The target is chemotaxis protein CheW from Desulfatirhabdium butyrativorans.

Target sequence: MDVLTFQVGGEWYGLDAGIVHRVVEEYAVYPVPMMPMFYKGLLFYRGDLYDVIDLGVLLGSKPATGSRLMLFRWRHHAMAFLADVIGSIRLLEDRSKDRIVLETGEIVRILPMERWIERILNNGHGSGEIQADLPAGIG

Starting antibody Fv (heavy chain H: and light chain L:, each numbered sequentially): VH: QVQLVQSGGGLVKPGGSLRLSCAASGFTDSNDTMSWIRQAPGKGLEWVSDIFTDTGETEYADFVKGRLTISRDNVKNSMYLHMNSLRVEDTAVYYCARFYFSKLVWGQGTLVTVSA VL: EIVMTQSPGTLSLSPGETATLSCRASQMINFRSLAWYQQRRGQAPRLLIYGAFIRDTDTPDRFRGSGSGTDFILTISRLEPEDFAVYYCQYSGIYSLTFGQGTKLEIK

Computed backbone of the complex, before any changes:
Amino acid sequence: MDVLTFQVGGEWYGLDAGIVHRVVEEYAVYPVPMMPMFYKGLLFYRGDLYDVIDLGVLLGSKPATGSRLMLFRWRHHAMAFLADVIGSIRLLEDRSKDRIVLETGEIVRILPMERWIERILNNGHGSGEIQADLPAGIG
Amino acid sequence: QVQLVQSGGGLVKPGGSLRLSCAASGFTDSNDTMSWIRQAPGKGLEWVSDIFTDTGETEYADFVKGRLTISRDNVKNSMYLHMNSLRVEDTAVYYCARFYFSKLVWGQGTLVTVSA
Amino acid sequence: EIVMTQSPGTLSLSPGETATLSCRASQMINFRSLAWYQQRRGQAPRLLIYGAFIRDTDTPDRFRGSGSGTDFILTISRLEPEDFAVYYCQYSGIYSLTFGQGTKLEIK
């Protein structure tokens, strides 16, 4: 598996590079009220709606300081992860492993996609009533 | 224009078999999660099965009990529901559905009637 | 397993009135996983609302979704004759889909 490495909140993570279809640096995020701090809002991109996620906050480290978004789709979930640094693509030969060690000694943490998605959905509850009047035809 | 076109329904006796087909066209995303959903006459919508293209994994509702099997042919861009050991309570309109981006797109439905 | 419960089962109203349809999840769910469908007699279901409150492209602005956590609402203002149909909420789990049992909106 080819792994795209990235850093957020001082920690290195890895995604399956095969599902990342775009990295964007200029975009507009529509905030959604009453959401946890890791949920930055919604991004409309090329006909789809992406959840914008700060993994640094979700995983209990530091908030993202960069503005780059890695856009990916896994099954019917469209998401965008903030990154401070986008690293190189690395080969993970043993898919049972949950990490890669870089030449610097830094550890890249890799989770299966269903675990990333479950964690976001299980912690991404709104509180109170949410009504958003998003523009029609964001497509 | 995205489209799901279904075929293969009909009348069958209890214990019989059918294969339902669902042909997809116009889909441009890489997401290929496909579903079967059924509706008995005068009743609500009931999820039957999913197939996930990223792993080929399948999921089934508890009532299926191995009698209904989902499969996919990526070359023909088609999905199938193989129905065996059919019962009268399996009488329903069967819909295929596919996620396209974050939205579920539906086929036109195929009637399956199981009666003696 | 998450169960989606709709109420009322049947709602009788006249054109021009406002309909309020409820969908309750058996536990808290992410709003992105909730959709609303309309089904007219003899037709396949039609997507109205996804992400709990986002109207599909062809959905008139009189349809409005709201709610979070366990309680979600579809509001239909200024009912038109074509709006008298059955409405379903649907939860998209990671491994399965779940439908509410439906609310029939019928003309009084």

All structures and binding outcomes described here were computed by a model rather than measured.

## Trial 1

With H:T33W and L:N30R, predicted binding was reduced. In CDR-H1, H:Trp33 packed against target His76, which threonine had only grazed. In CDR-L1, L:Arg30 kept its packing on target Leu121 and formed a salt bridge with Asp51, but gave up the asparagine's hydrogen bond to the Gly124 backbone. L:Ile94 also lost target Ile117. These losses may have outweighed the gains, and the starting design remained the parent.

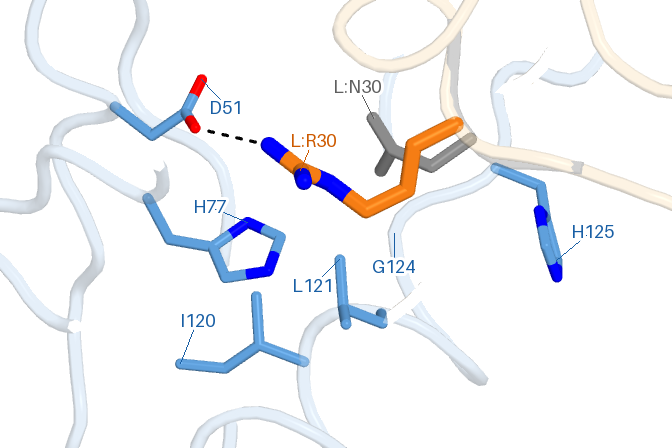
L:N30R near target Asp51, Leu121 and Gly124, with the old side chain gray, the new one orange and target residues blue. Each close-up shows one of several predicted models, with close polar atoms joined by dashes; some don't hold up in repeat predictions, and the text doesn't count them.

## Trial 2

L:R32Y and L:S33K sharply decreased predicted affinity and were not kept. L:Arg32 had packed on target Leu42, hydrogen-bonded to the Leu49 backbone and paired with Asp51, whereas L:Ser33 had hardly reached Leu121. The variant had no reliable pose, so its contacts were unknown. Removing the arginine probably cost this parent an anchor.

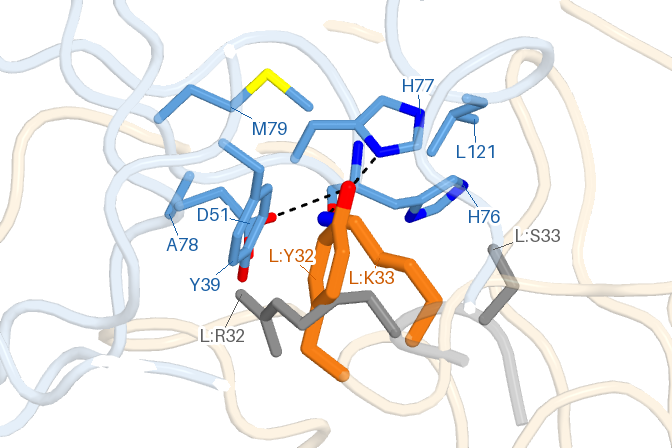
L:R32Y and L:S33K near target Tyr39, Asp51 and His77.

## Trial 3

H:F52G, H:T53L and L:Y95R left predicted binding essentially unchanged, and the parent stayed. In CDR-H2, glycine lost the phenylalanine's packing on target Arg75, while position 53 made no lasting contact as either residue. In CDR-L3, L:Arg95 turned a marginal contact with target Glu114 into a salt bridge and packed on Arg75, as did H:Thr33. Gains and losses appeared to cancel.

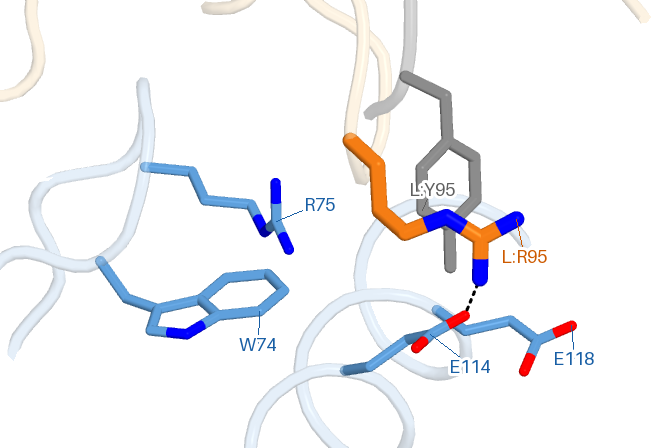
L:Y95R near target Arg75, Glu114 and Glu118.

## Trial 4

The variant carrying H:F101W, L:G93T and L:I94H underperformed badly in silico and was discarded. In the parent, H:Phe101 of CDR-H3 rested on target Asp48, L:Gly93 skirted His76, and L:Ile94 packed on Trp74, Ile117, Glu118 and Leu121. No dependable pose emerged. Added bulk, or a polar histidine on a largely hydrophobic patch, could have been responsible.

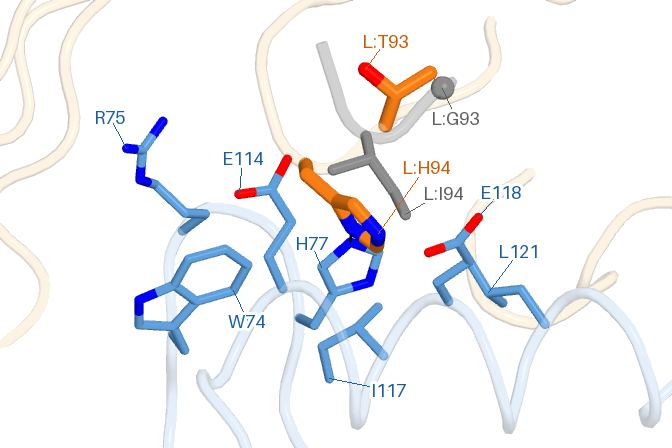
L:I94H and L:G93T near target Trp74, His77, Ile117 and Leu121.

## Trial 5

H:F101Y with L:I29D was predicted to diminish binding greatly, and neither was retained. The replacements added a hydroxyl to the ring lying on target Asp48 and a charge to a CDR-L1 position that had only brushed His125. The model could not place the variant with confidence, and the contribution of each replacement remained unresolved.

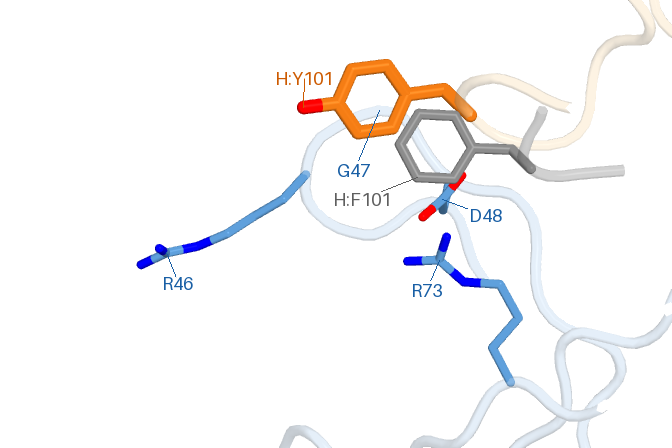
H:F101Y near target Gly47, Asp48 and Arg73.

## Trial 6

H:E57G and L:F53S made the design far less likely to bind, by the model, so the parent stood. Glycine abolished the salt bridge from H:Glu57 to target Arg75. In CDR-L2, serine exchanged aromatic packing on target Ile130 and Ala132 for a hydrogen bond to the Gly128 backbone. That bond was probably poor compensation for an ion pair and a hydrophobic contact.

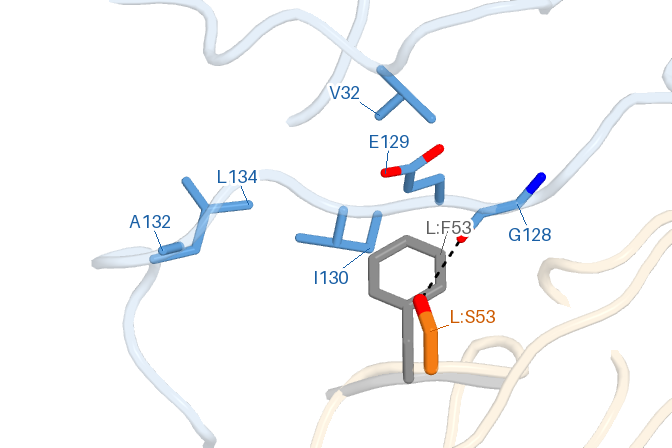
L:F53S near target Gly128, Ile130 and Ala132.

## Trial 7

L:N30R, L:F31L and L:I94P improved predicted binding, and this variant became the parent. The pose shifted. L:Arg30 left target Leu121 and Gly124 to pack on Met35 and Tyr39 and pair with Asp51. L:Leu31 kept target Val32 and traded Met35 and Tyr39 for Leu42, while L:Pro94 retained only Leu121. L:Arg32 lost its Asp51 salt bridge but reached target His76, His77 and Ala78. Since L:N30R had also appeared in trial 1, its value seemed to depend on the accompanying replacements.

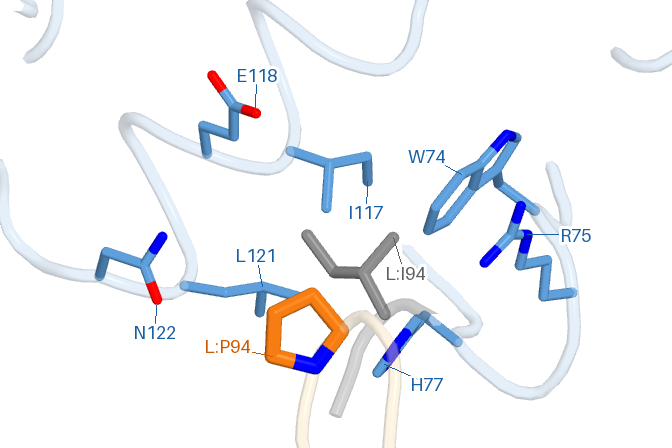
L:I94P near target Trp74, Ile117 and Leu121.

## Trial 8

Predicted affinity fell steeply with H:F101I, L:I54T and L:Y91L, which were dropped. H:Phe101 had packed on target Asp48 and L:Ile54 on Leu49; L:Tyr91 had no persistent target contact. No credible pose was obtained. Every variant altering H:Phe101 had now behaved this way, suggesting a close fit for phenylalanine, although none altered it alone.

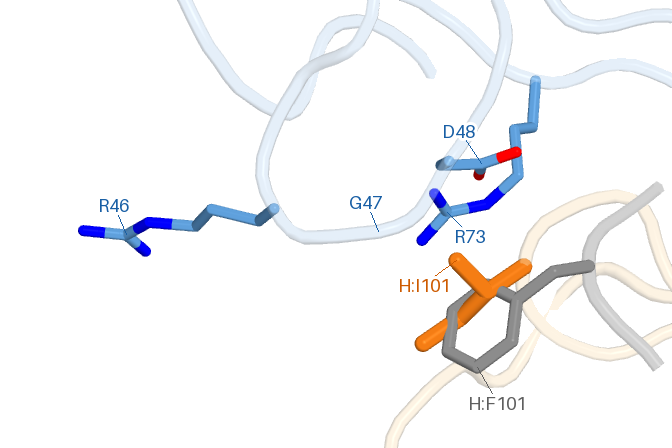
H:F101I near target Gly47, Asp48 and Arg73.

## Trial 9

H:T33I, L:R30Q and L:L31F reduced predicted binding and were not carried forward. The pose moved again. H:Ile33 packed on target Arg75 and His76, which threonine had scarcely touched, and L:Phe31 gave up Leu42 while gaining Met35, Tyr39 and Ile130. Neutral L:Gln30 packed on target Leu121 but lost the Asp51 salt bridge, and L:Arg32 lost His76, His77 and Ala78. The extra hydrophobic packing apparently did not offset these losses.

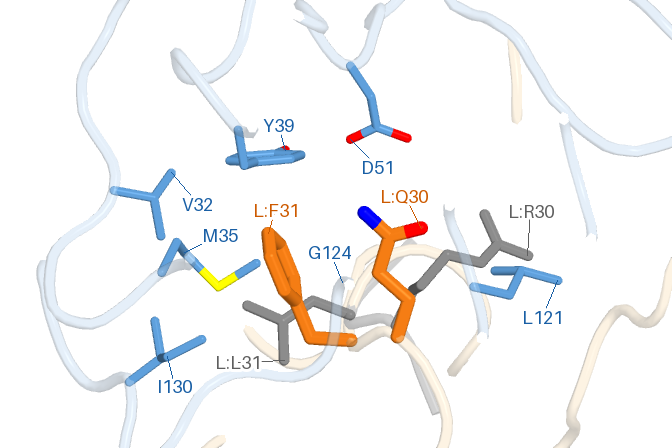
L:R30Q and L:L31F near target Met35, Tyr39, Asp51 and Leu121, with the old binder laid onto the new pose.

## Trial 10

L:R32Y and L:S33K, applied to the trial 7 design, increased predicted affinity and gave a new parent. In a shifted pose, L:Tyr32 packed on target Val32, Met35 and Leu42 and hydrogen-bonded to Asp51 through its own backbone. L:Lys33, replacing a serine without stable contacts, formed a salt bridge with target Asp51 and took over the former L:Arg32 contacts with the Leu49 backbone and His77. L:Arg30 withdrew from target Met35, Tyr39 and Asp51.

The same pair had been strongly disfavored in trial 2. The trial 7 replacements presumably let CDR-L1 sit so that tyrosine covered the hydrophobic patch while lysine supplied the charge.

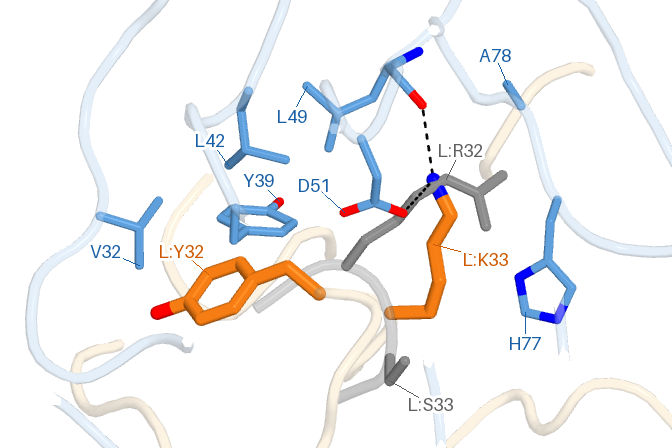
L:R32Y and L:S33K near target Val32, Leu42, Leu49 and Asp51.

## Trial 11

L:G51D with L:S92Y was predicted to weaken binding severely, leaving the parent in place. L:Gly51 had lain at the edge of target Leu49, and L:Ser92 had packed on His76. The variant's pose was too uncertain to interpret. Both replacements enlarged small residues, so crowding was a plausible cause.

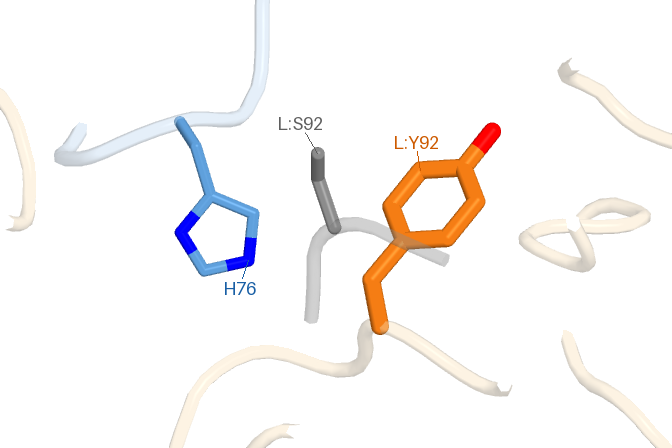
L:S92Y near target His76.

## Trial 12

The combination of H:F99Y, H:S102R and L:S92Y strongly underperformed in silico and was set aside. H:Phe99 and L:Ser92 had both packed on target His76, and H:Ser102 had hydrogen-bonded to Asp48 and the Leu49 backbone. Again no trustworthy pose resulted. Arginine could in principle pair with Asp48, but may have been too long for the serine's site; the tyrosines may equally have crowded His76.

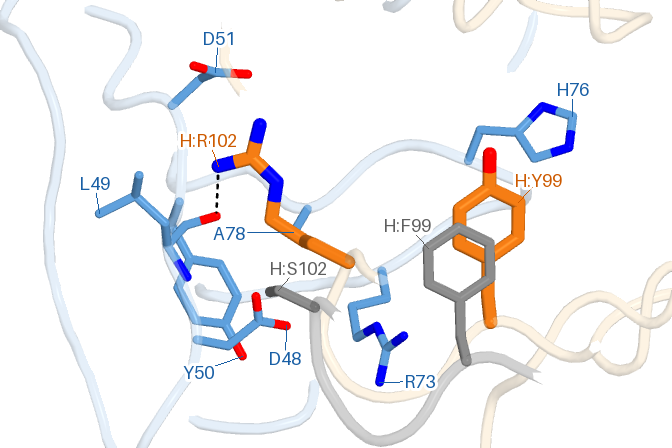
H:S102R and H:F99Y near target Asp48, Leu49 and His76.

## Trial 13

H:G56D and L:S92D were predicted to boost binding, and both entered the parent. Position H:56 made no sustained target contact before or after. L:Asp92 kept the serine's packing on target His76 and added a hydrogen bond, while H:Thr33 replaced H:Asp50 as another hydrogen-bond partner of that histidine. L:Met28 gained target Met34 and Met35, though L:Lys33 lost His77. A short carboxylate probably suited the imidazole better than a bulky tyrosine, but an indirect effect of H:G56D could not be excluded.

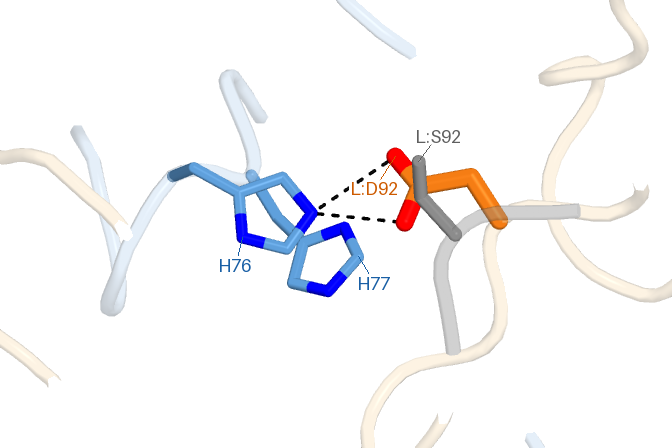
L:S92D near target His76 and His77.

## Trial 14

With H:F99W and L:Y50E, the design was much less likely to bind, by the model, and the parent was retained. H:Trp99 packed on target His76 as phenylalanine had. Framework position L:50 stayed peripheral, grazing target Leu49 instead of Phe44. L:Met28 lost target Pro36, and L:Arg30 lost its hydrogen bond to the Leu121 backbone. These modest changes did not explain the size of the drop.

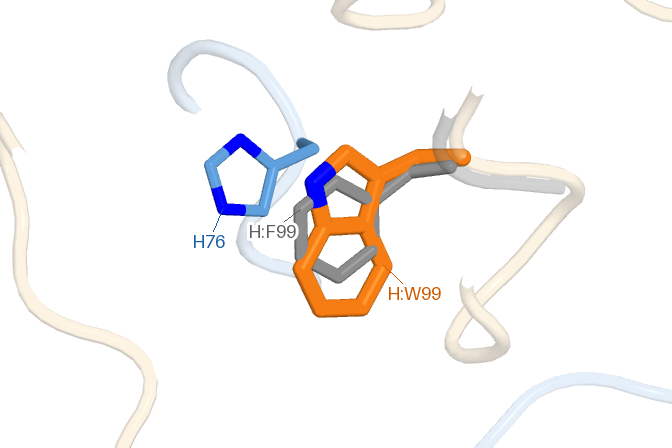
H:F99W near target His76.

## Final design

The trial 13 design was the best overall, with a confidently modelled interface and far better predicted binding than the start. It carried H:G56D, L:N30R, L:F31L, L:R32Y, L:S33K, L:S92D and L:I94P.

Final sequence: VH: QVQLVQSGGGLVKPGGSLRLSCAASGFTDSNDTMSWIRQAPGKGLEWVSDIFTDTDETEYADFVKGRLTISRDNVKNSMYLHMNSLRVEDTAVYYCARFYFSKLVWGQGTLVTVSA VL: EIVMTQSPGTLSLSPGETATLSCRASQMIRLYKLAWYQQRRGQAPRLLIYGAFIRDTDTPDRFRGSGSGTDFILTISRLEPEDFAVYYCQYDGPYSLTFGQGTKLEIK

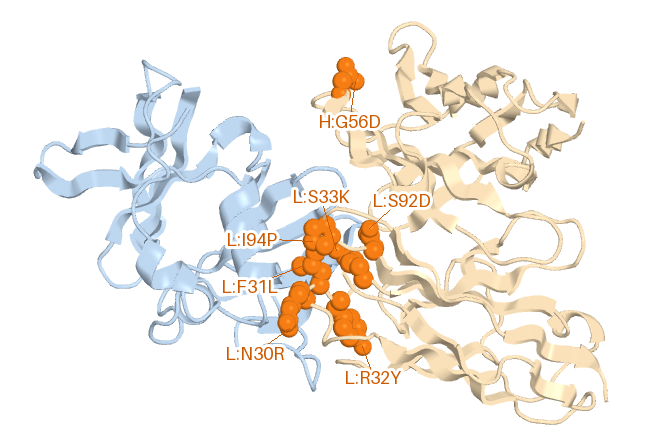
The final complex, with the target pale blue, the binder pale orange and side chains that differ from the start as orange spheres.

## What the predictions favored

The predictions favored a CDR-L1 that combined hydrophobic packing with a positive charge at target Asp51. L:Tyr32 covered target Val32, Met35, Tyr39 and Leu42, L:Met28 lay along Met34 to Pro36, and L:Lys33 engaged Asp51 and the Leu49 backbone. The tyrosine and lysine pair helped only once L:Arg30, L:Leu31 and L:Pro94 were present.

Target His76 was best served by compact hydrogen-bonding residues, H:Thr33 and L:Asp92, alongside the ring of H:Phe99. Target Arg75 took acidic partners, H:Glu57 and H:Glu59, with packing from H:Phe52. Target Asp48 was held by H:Phe101 and the small, polar H:Ser102, while L:Pro94 and L:Tyr95 packed on target Ile117 and Leu121.

The predictions disfavored variants with larger residues at H:33, H:99 or H:102, tyrosine at L:92, any tested replacement of H:Phe101, acids at L:29, L:50 or L:51, or the joint loss of H:Glu57 and L:Phe53. Because no replacement was tested alone, these cautions applied to combinations rather than to individual residues.